Mutational analysis of a minibinder against an Aha1-like domain

The target was the Activator of Hsp90 ATPase homologue 1/2-like C-terminal domain-containing protein from Rhodobacterales.

Target sequence: MPLDTKSFDLHRTLPLSTERLWQVLTDAKEREKWAGPDAATMLETDFADLRVGGQDRHRFGPKDAPEFLVDTRWYDLTKPERAVFTETLIFGGEAVSTSLVTYLLLGDGNETKLSITVAVSSFSGPEALDEIQQGWAGGVDNLAAYAKAITQPI

Starting minibinder: MPNFFYYAMFKMALRLLAKYADDEGAAIVEPVLGMDPDEIRNSEPELRAVYDMLRRMRRRRRRSGSSSSDSSADKAIDFAISLIEDYFLQ

Predicted starting complex, target first:
Amino acid sequence: MPLDTKSFDLHRTLPLSTERLWQVLTDAKEREKWAGPDAATMLETDFADLRVGGQDRHRFGPKDAPEFLVDTRWYDLTKPERAVFTETLIFGGEAVSTSLVTYLLLGDGNETKLSITVAVSSFSGPEALDEIQQGWAGGVDNLAAYAKAITQPI
Amino acid sequence: MPNFFYYAMFKMALRLLAKYADDEGAAIVEPVLGMDPDEIRNSEPELRAVYDMLRRMRRRRRRSGSSSSDSSADKAIDFAISLIEDYFLQ
């Protein structure tokens, strides 16, 4: 039987202090700026409550059909070093996966080494696991591009 | 050009819809589920087959007039159609 679970790590050095990267990663409105899609697709915060036991919810998808939801539940917020949360992806009213995610931030001057650990369970079959992992990799690429953009003077 | 994340979301939607589709619909979706983003971008006939199937599903579900229709499938159909229209076919 194929496994419906997968664990993986992602690592990236970003040109942000740990305090700034913490905000970029954990602030629901700031996540809209890098985790969101392009101009034809929306990412919007429905609500946010950044505390242990709190919940964020984002909606995203095409502007005329934004039916994909992301639920975040925070379990550890050791600012600015560690955040632990679950992320549940909901589509068409049904949960399609839940991930346990750990961010670790290790600062070095004006840079931060970000380590992300993801343990994902798929409710939509084992084939989705590779797509979810690739989605995280793409999200980290977007984060890196955003971090570079906000550190460059105009 | 859409990043890899949009292809992952598209495939998640199609995988959910395969659970609600008949055998014909599942067979139309299956080839696309096996593609990576470069393959999807270069497989217009397969994408058009999926698009046409989704539009037929949407029309059929609207004509049936069920007051308790499964809104998960309806939302997934609309989402997948929108991604195809906005990103994958011109």
């Amino acid at each position: 039987m194929p496994l419906d679970t997968k664990s993986f790590d992602l690592h990236r050095t970003l040109p942000l202090s740990t305090e700034r990267l913490w905000q970029v990663l954990t602030d629901a409105k700031e996540r809209e700026k890098w985790a969101g899609p392009d101009a034809a697709t929306m990412l919007e915060t429905d609500f946010a409550d950044l505390r242990v036991g709190g919940q964020d919810r984002h909606r995203f998808g095409p502007k005329d059909a934004p039916e994909f939801l992301v639920d975040t539940r925070w379990y550890d917020l050791t600012k600015p070093e560690r955040a632990v949360f679950t992320e549940t992806l909901i589509f068409g009213g049904e949960a399609v996966s839940t991930s346990l995610v750990t961010y670790l931030l290790l600062g070095d001057g004006n840079e931060t080494k970000l380590s992300i650990t993801v343990a994902v369970s798929s409710f939509s079959g084992p084939e989705a696991l590779d797509e979810i992992q690739q989605g995280w990799a793409g999200g980290v690429d977007n984060l890196a591009a955003y971090a570079k953009a906000i550190t460059q003077p105009i | 050009m859409p990043n890899f994340f949009y292809y992952a979301m598209f495939k998640m939607a199609l995988r959910l819809l395969a659970k609600y589709a008949d055998d014909e619909g599942a067979a139309i979706v299956e080839p696309v589920l096996g593609m990576d983003p470069d393959e999807i971008r270069n497989s217009e006939p397969e994408l058009r087959a999926v698009y046409d199937m989704l539009r037929r599903m949407r029309r059929r579900r609207r004509r049936s007039g069920s007051s308790s229709s499964d809104s998960s499938a309806d939302k997934a159909i609309d989402f997948a159609i929108s991604l195809i229209e906005d990103y994958f076919l011109q």

All structures and binding changes reported here were predicted by computer, and none was measured in the laboratory.

1. The starting binder served as the template for F4Q, M9F and D78R. In its helix 1, Phe4 lay against target Gln134 and Met9 against target Phe60, while Asp78 in helix 5 grazed target Ala65. The candidate was predicted to strengthen binding and became the template. Phe9 reached target Phe68 as well as Phe60, Arg78 formed a salt bridge with target Glu67, and Gln4 made only light contacts. Aromatic packing and charge pairing may both have helped, but their effects were not separated.

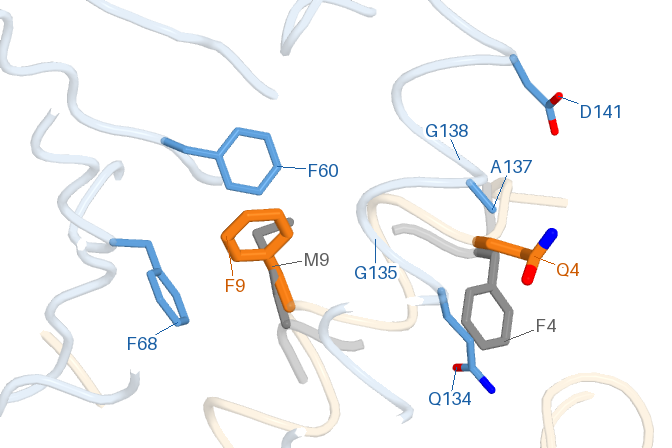
F4Q and M9F near target Phe60, Phe68 and Gln134, with old side chains in gray, new ones in orange and target residues in blue. In every panel, a dashed line is a polar contact in that particular model; the text counts only contacts that most of the models share.

2. Q4H, F9M and Y20F all fell in helix 1. Gln4 had brushed the target helix around Gln134, Phe9 had packed against target Phe60 and Phe68, and Tyr20 had just reached target Glu94. This candidate came out behind in the prediction and was dropped. His4 remained peripheral, Met9 still met both target rings, and Phe20 had no stable contact. Losing the ring at position 9 or the hydroxyl at position 20 could have been responsible.

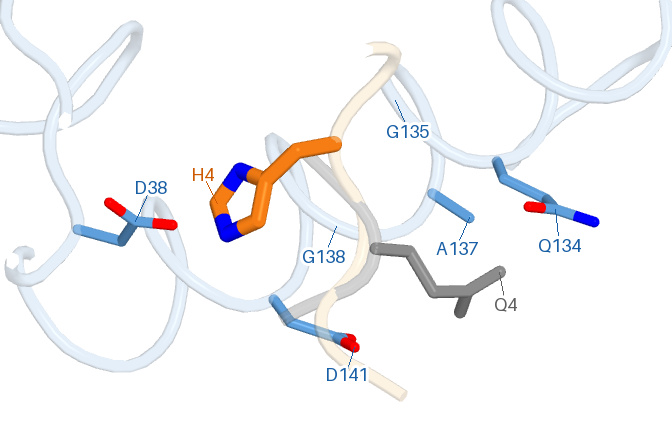
Q4H beside target Gln134, Gly135, Ala137 and Gly138.

3. A8D replaced a helix 1 alanine that lightly touched target Glu131, Gln134 and Gly135. The mutation was predicted to weaken binding, so the template stood. Asp8 pressed against target Glu131, and the hydrogen bond from binder Asn3 to target Asn142 disappeared. Repulsion between the neighbouring carboxylates was a likely cause.

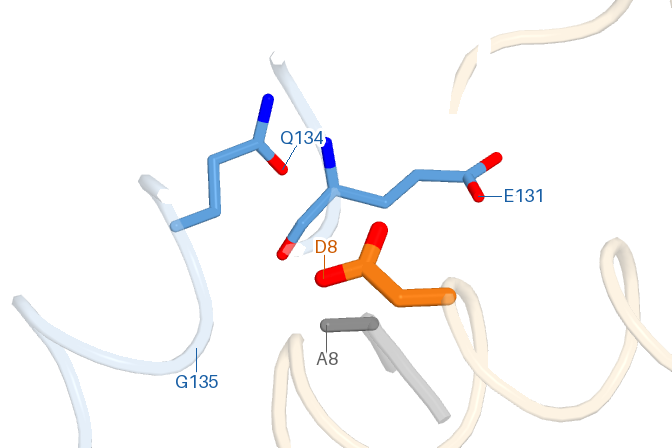
A8D with target Glu131, Gln134 and Gly135.

4. The next candidate combined K19R in helix 1 with K75R and L83M in helix 5. Lys19 had formed a salt bridge with target Glu94, while Lys75 and Leu83 had rested on target Glu67 and Pro62, respectively. It came out ahead in the prediction, and all three mutations entered the template. Arg75 added a salt bridge to Glu67, Arg19 switched to a hydrogen bond with the target backbone at Ser124, and Met83 stayed on Pro62. Arginine's reach and broad charged group may have suited this acidic surface, although no mutation was tested alone.

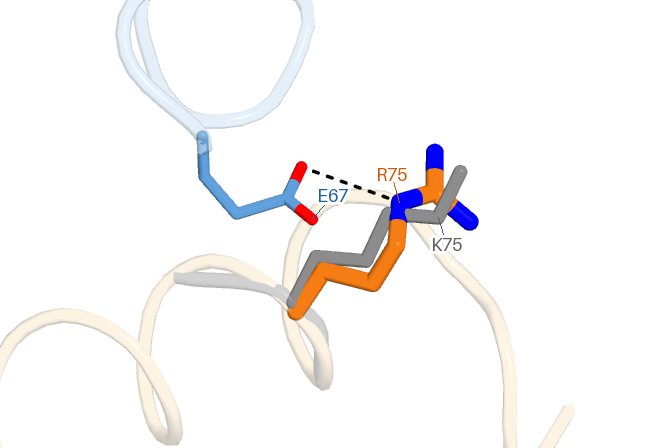
K75R next to target Glu67.

5. F5W, A13F and R15W placed bulky rings along helix 1. Phe5 had nestled among target Ala35, Phe60, Gly138 and Gly139, Ala13 had touched target Phe91, and Arg15 had lain on target Glu127 and paired with Glu131. The candidate fell far behind in the prediction and was discarded. The binder could not be placed with confidence, leaving no new contacts to interpret. Crowding and the removal of a salt bridge were both plausible causes.

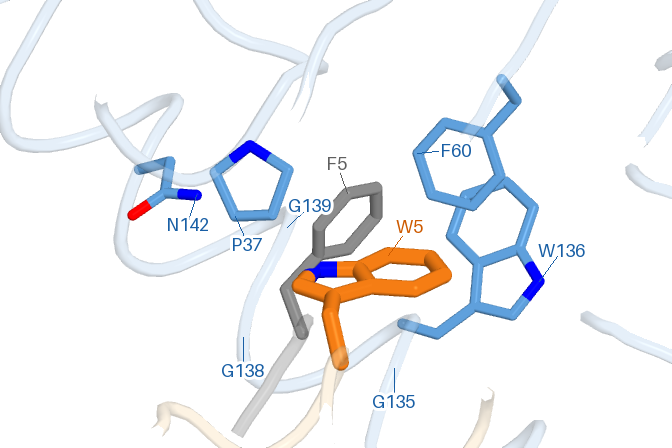
F5W among target Pro37, Phe60, Gly135, Trp136, Gly138 and Gly139.

6. A13G in helix 1 was joined by S72D and S82D in helix 5. Ala13 had contacted target Phe91 and Ser72 target Gly92, while Ser82 had touched target Pro62 and hydrogen-bonded to Asp64. Together the mutations were predicted to weaken binding, and none was kept. Asp72 lay near target Glu67 and Asp82 near target Asp64, suggesting repulsion at both sites. Gly13 also lost most of the contact with Phe91 and may have loosened its helix.

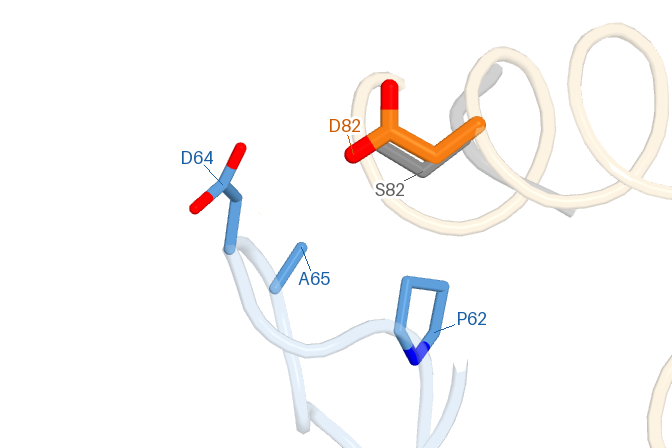
S82D beside target Pro62, Asp64 and Ala65.

7. N3G and Q4N altered the entry to helix 1, and A76L altered helix 5. Asn3 had hydrogen-bonded to target Asn142, Gln4 had leaned on target Gln134, and Ala76 had met target Phe91. The prediction put this candidate far behind the template, which was retained. Neither Gly3 nor Asn4 held a lasting contact, whereas Leu76 still touched Phe91. The shorter side chains may have released the binder's N-terminal end, though a cost from the leucine could not be excluded.

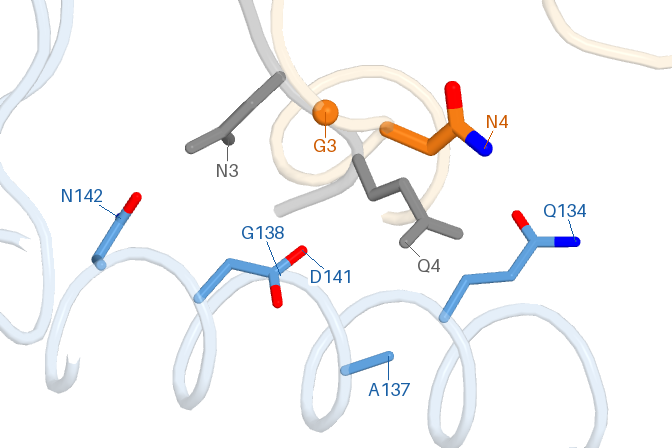
Q4N and N3G near target Gln134, Gly138, Asp141 and Asn142.

8. F5N, P37S and F79H affected helices 1, 3 and 5. Phe5 had occupied its site by target Phe60 and Gly138, and binder Pro37 had skimmed target Gln134. Phe79 had spanned target Gly61, Pro62, Ala65, Glu67, Phe68 and Phe91. The candidate was predicted to weaken binding and was set aside. Asn5 touched only target Gly135, and Ser37 made no steady contact. His79 kept much of the packing and hydrogen-bonded to the target backbone at Ala65 and Glu67, but these bonds apparently did not offset the loss of nonpolar surface.

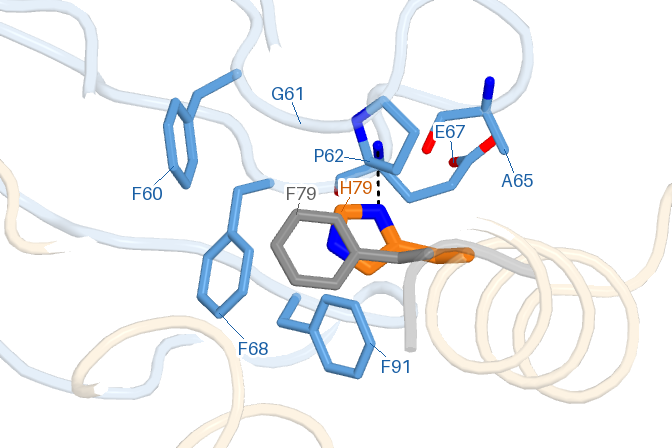
F79H amid target Pro62, Ala65, Glu67, Phe68 and Phe91.

9. Y7F in helix 1 was tested with S72D and F79V in helix 5. Tyr7 had grazed target Gln134, Ser72 had touched target Gly92, and Phe79 had bridged target Pro62, Phe68 and Phe91. Binding was predicted to weaken sharply, and the template was unchanged. Val79 no longer reached target Gly61, Pro62 or Ala65, Phe7 had no stable partner, and Asp72 remained on Gly92. Valine probably underfilled the site, but the accompanying mutations, including an aspartate on an acidic face, may have contributed.

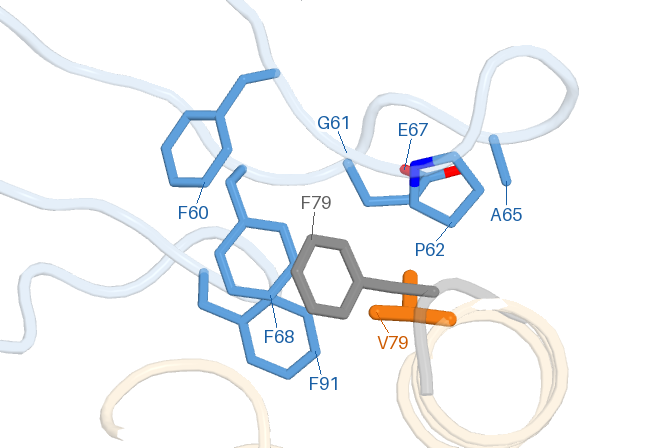
F79V with target Gly61, Pro62, Phe68 and Phe91.

10. A76Q lengthened the helix 5 alanine that sat against target Phe91. Predicted to strengthen binding, this candidate became the template. Gln76 preserved the packing and added hydrogen bonds to the target's Phe91 backbone and to Glu94. Its amide seemed to use polar partners that neither alanine nor the leucine of candidate 7 could bond with.

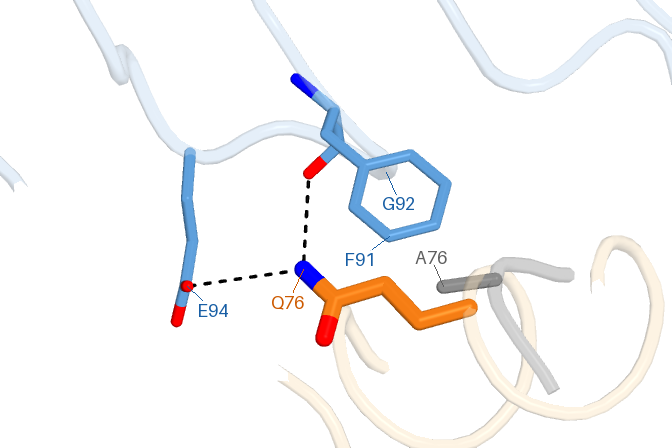
A76Q beside target Phe91, Gly92 and Glu94.

11. D86E extended an acidic residue of helix 5 that touched target Ala40. Predicted binding was essentially unchanged, and the template kept its aspartate. Glu86 made the same contact with the same charge, suggesting that the extra length mattered little here.

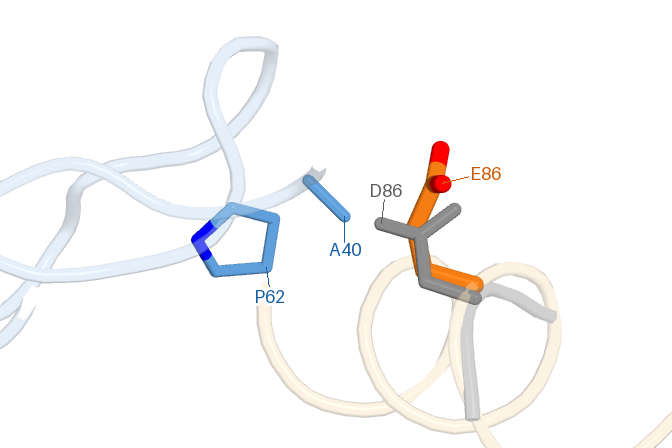
D86E near target Ala40 and Pro62.

12. Y6T shortened a helix 1 tyrosine that had packed against and hydrogen-bonded to target Gly36 and Thr41. The candidate came out ahead in the prediction and was adopted as the template. Thr6 hydrogen-bonded to target Asp38 and touched Phe60, while binder Asn3 gained packing and a backbone hydrogen bond with Asp38. The smaller side chain may have let the target loop settle against the start of the helix.

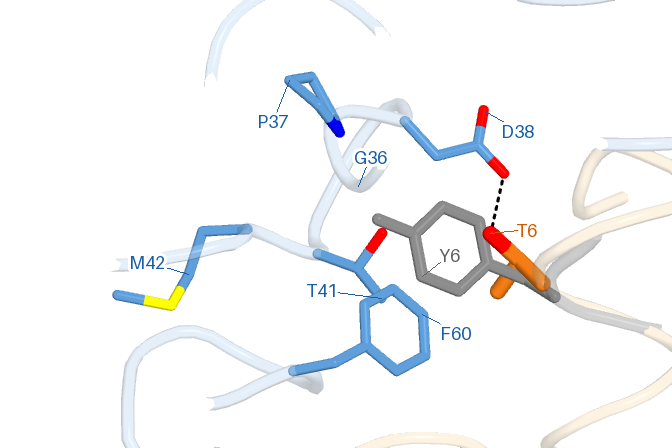
Y6T with target Gly36, Asp38, Thr41 and Phe60.

13. A8R and M12R in helix 1 were combined with Q76Y in helix 5. Ala8 had contacted target Gln134, Met12 had lain among target Phe68, Val96, Glu131 and Ile132, and Gln76 had bonded to target Phe91 and Glu94. The mutations were predicted to weaken binding greatly and were not carried forward. No reliable arrangement of the complex emerged. A charge in the largely nonpolar site of Met12 was a plausible cause, as was excess bulk at either of the other positions.

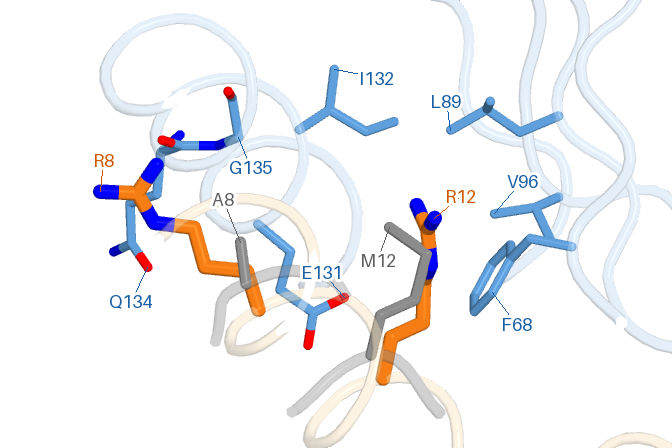
M12R and A8R, laid onto the template's pose, near target Phe68, Leu89, Val96, Glu131, Ile132 and Gln134.

14. Y87R replaced a tyrosine near the end of helix 5 that covered target Asp38 to Thr41, hydrogen-bonding to Asp38 and the backbone of Ala39 and Ala40. It came out behind in the prediction, and the tyrosine stayed. Arg87 formed a salt bridge with Asp38 and still touched Thr41, but the backbone bonds were lost, as was binder Asn3's hold on Asp38. The new charge pair was apparently worth less than the network it displaced.

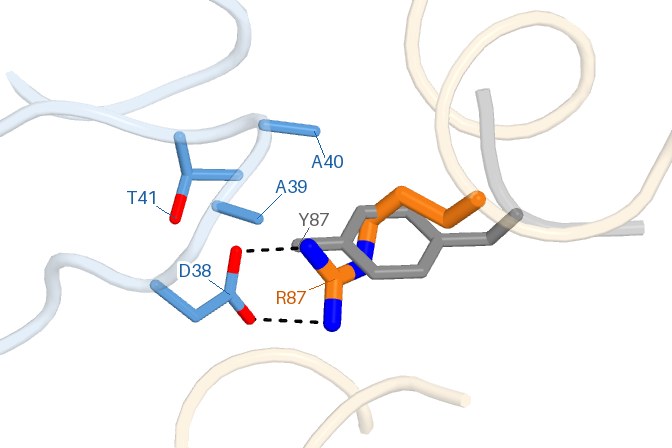
Y87R beside target Asp38, Ala39, Ala40 and Thr41.

15. D70S in a binder loop, with I77L and F88Y in helix 5, changed residues that had no steady contact with the target. The candidate came out level with the template in the prediction and was not adopted. The replacements also stayed clear of the target, which probably explained their lack of effect.

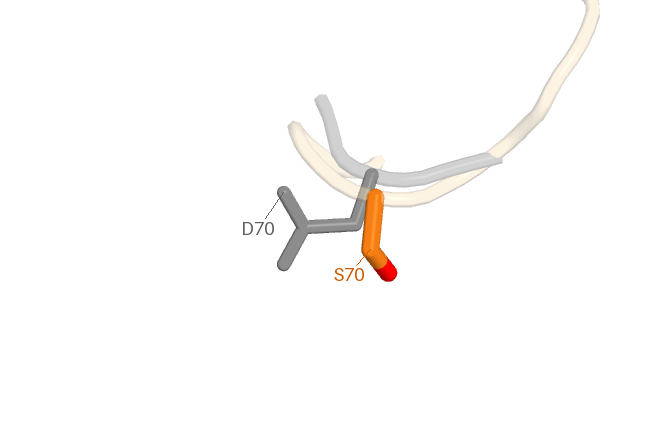
D70S, with no target residue close enough to be drawn.

16. L16A trimmed a helix 1 leucine that packed against target Phe91. The prediction was for weaker binding, so the template retained Leu16. Ala16 still touched Phe91, but nearby binder Met12 lost target Val96 and Ile132 while gaining Leu89. The leucine may therefore have both covered the ring and helped to position the methionine.

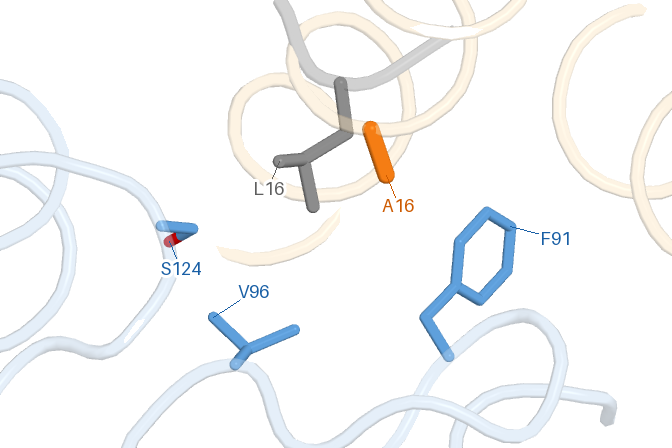
L16A near target Phe91, Val96 and Ser124.

17. F5S removed the helix 1 ring lodged among target Ala35, Phe60, Gly135, Gly138 and Gly139. This candidate came out behind in the prediction and was not kept. Ser5 reached only Gly138. The glycines probably left a hollow that phenylalanine filled and serine could not, consistent with the reduced contact of Asn5 in candidate 8.

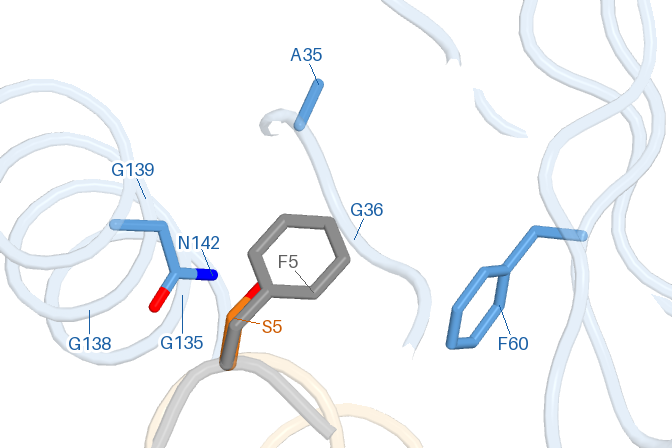
F5S among target Ala35, Phe60, Gly135, Gly138 and Gly139.

The best design overall was candidate 12, which carried F4Q, Y6T, M9F, K19R, K75R, A76Q, D78R and L83M. It came out far ahead of the starting binder in the prediction, with a confidently modelled interface.

Final sequence: MPNQFTYAFFKMALRLLARYADDEGAAIVEPVLGMDPDEIRNSEPELRAVYDMLRRMRRRRRRSGSSSSDSSADRQIRFAISMIEDYFLQ

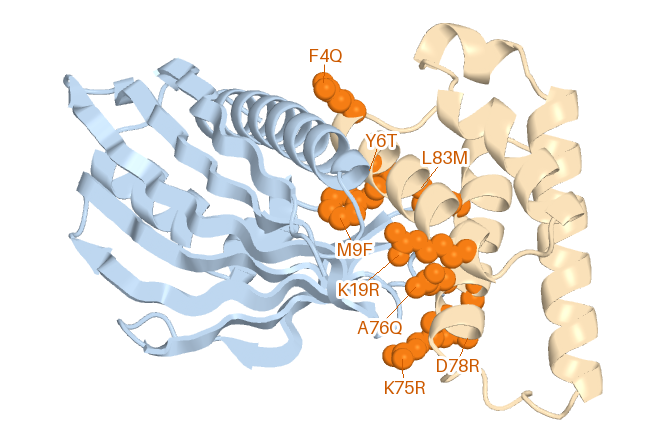
The final complex, with the target in pale blue, the binder in pale orange and the side chains that differ from the start as orange spheres.

The predictions favored a nonpolar core, supplied by helices 1 and 5, over target Phe60, Phe68, Leu89 and Phe91. Binder Phe5 filled the glycine-lined hollow, Phe9 and Met12 covered the centre, Ala13 and Leu16 met target Phe91, and Phe79 and Met83 reached target Pro62. Single mutations supported the need for bulk at positions 5 and 16, whereas the preferences at 9, 12, 13, 79 and 83 rested on contacts and combined mutations.

Around this core, the predictions favored hydrogen-bonding and basic side chains. Single mutations supported binder Gln76 beside target Phe91 and Glu94, and a compact Thr6 and aromatic Tyr87 at the target's Asp38 loop. Binder Asn3 also held that loop, and Gln4 bonded to the backbone of target Gln134. Binder Arg15, Arg19 and Arg78 paired with target Glu131, Glu94 and Glu67, respectively, with Arg75 also lying on Glu67.

The predictions disfavored aspartate at binder position 8, small replacements for Phe5 or Leu16, and trading Tyr87 for a salt bridge. Less certainly, they argued against acids at 72 and 82, shorter residues at 3, 4 and 79, a charge at 12, and several added bulky rings along helix 1.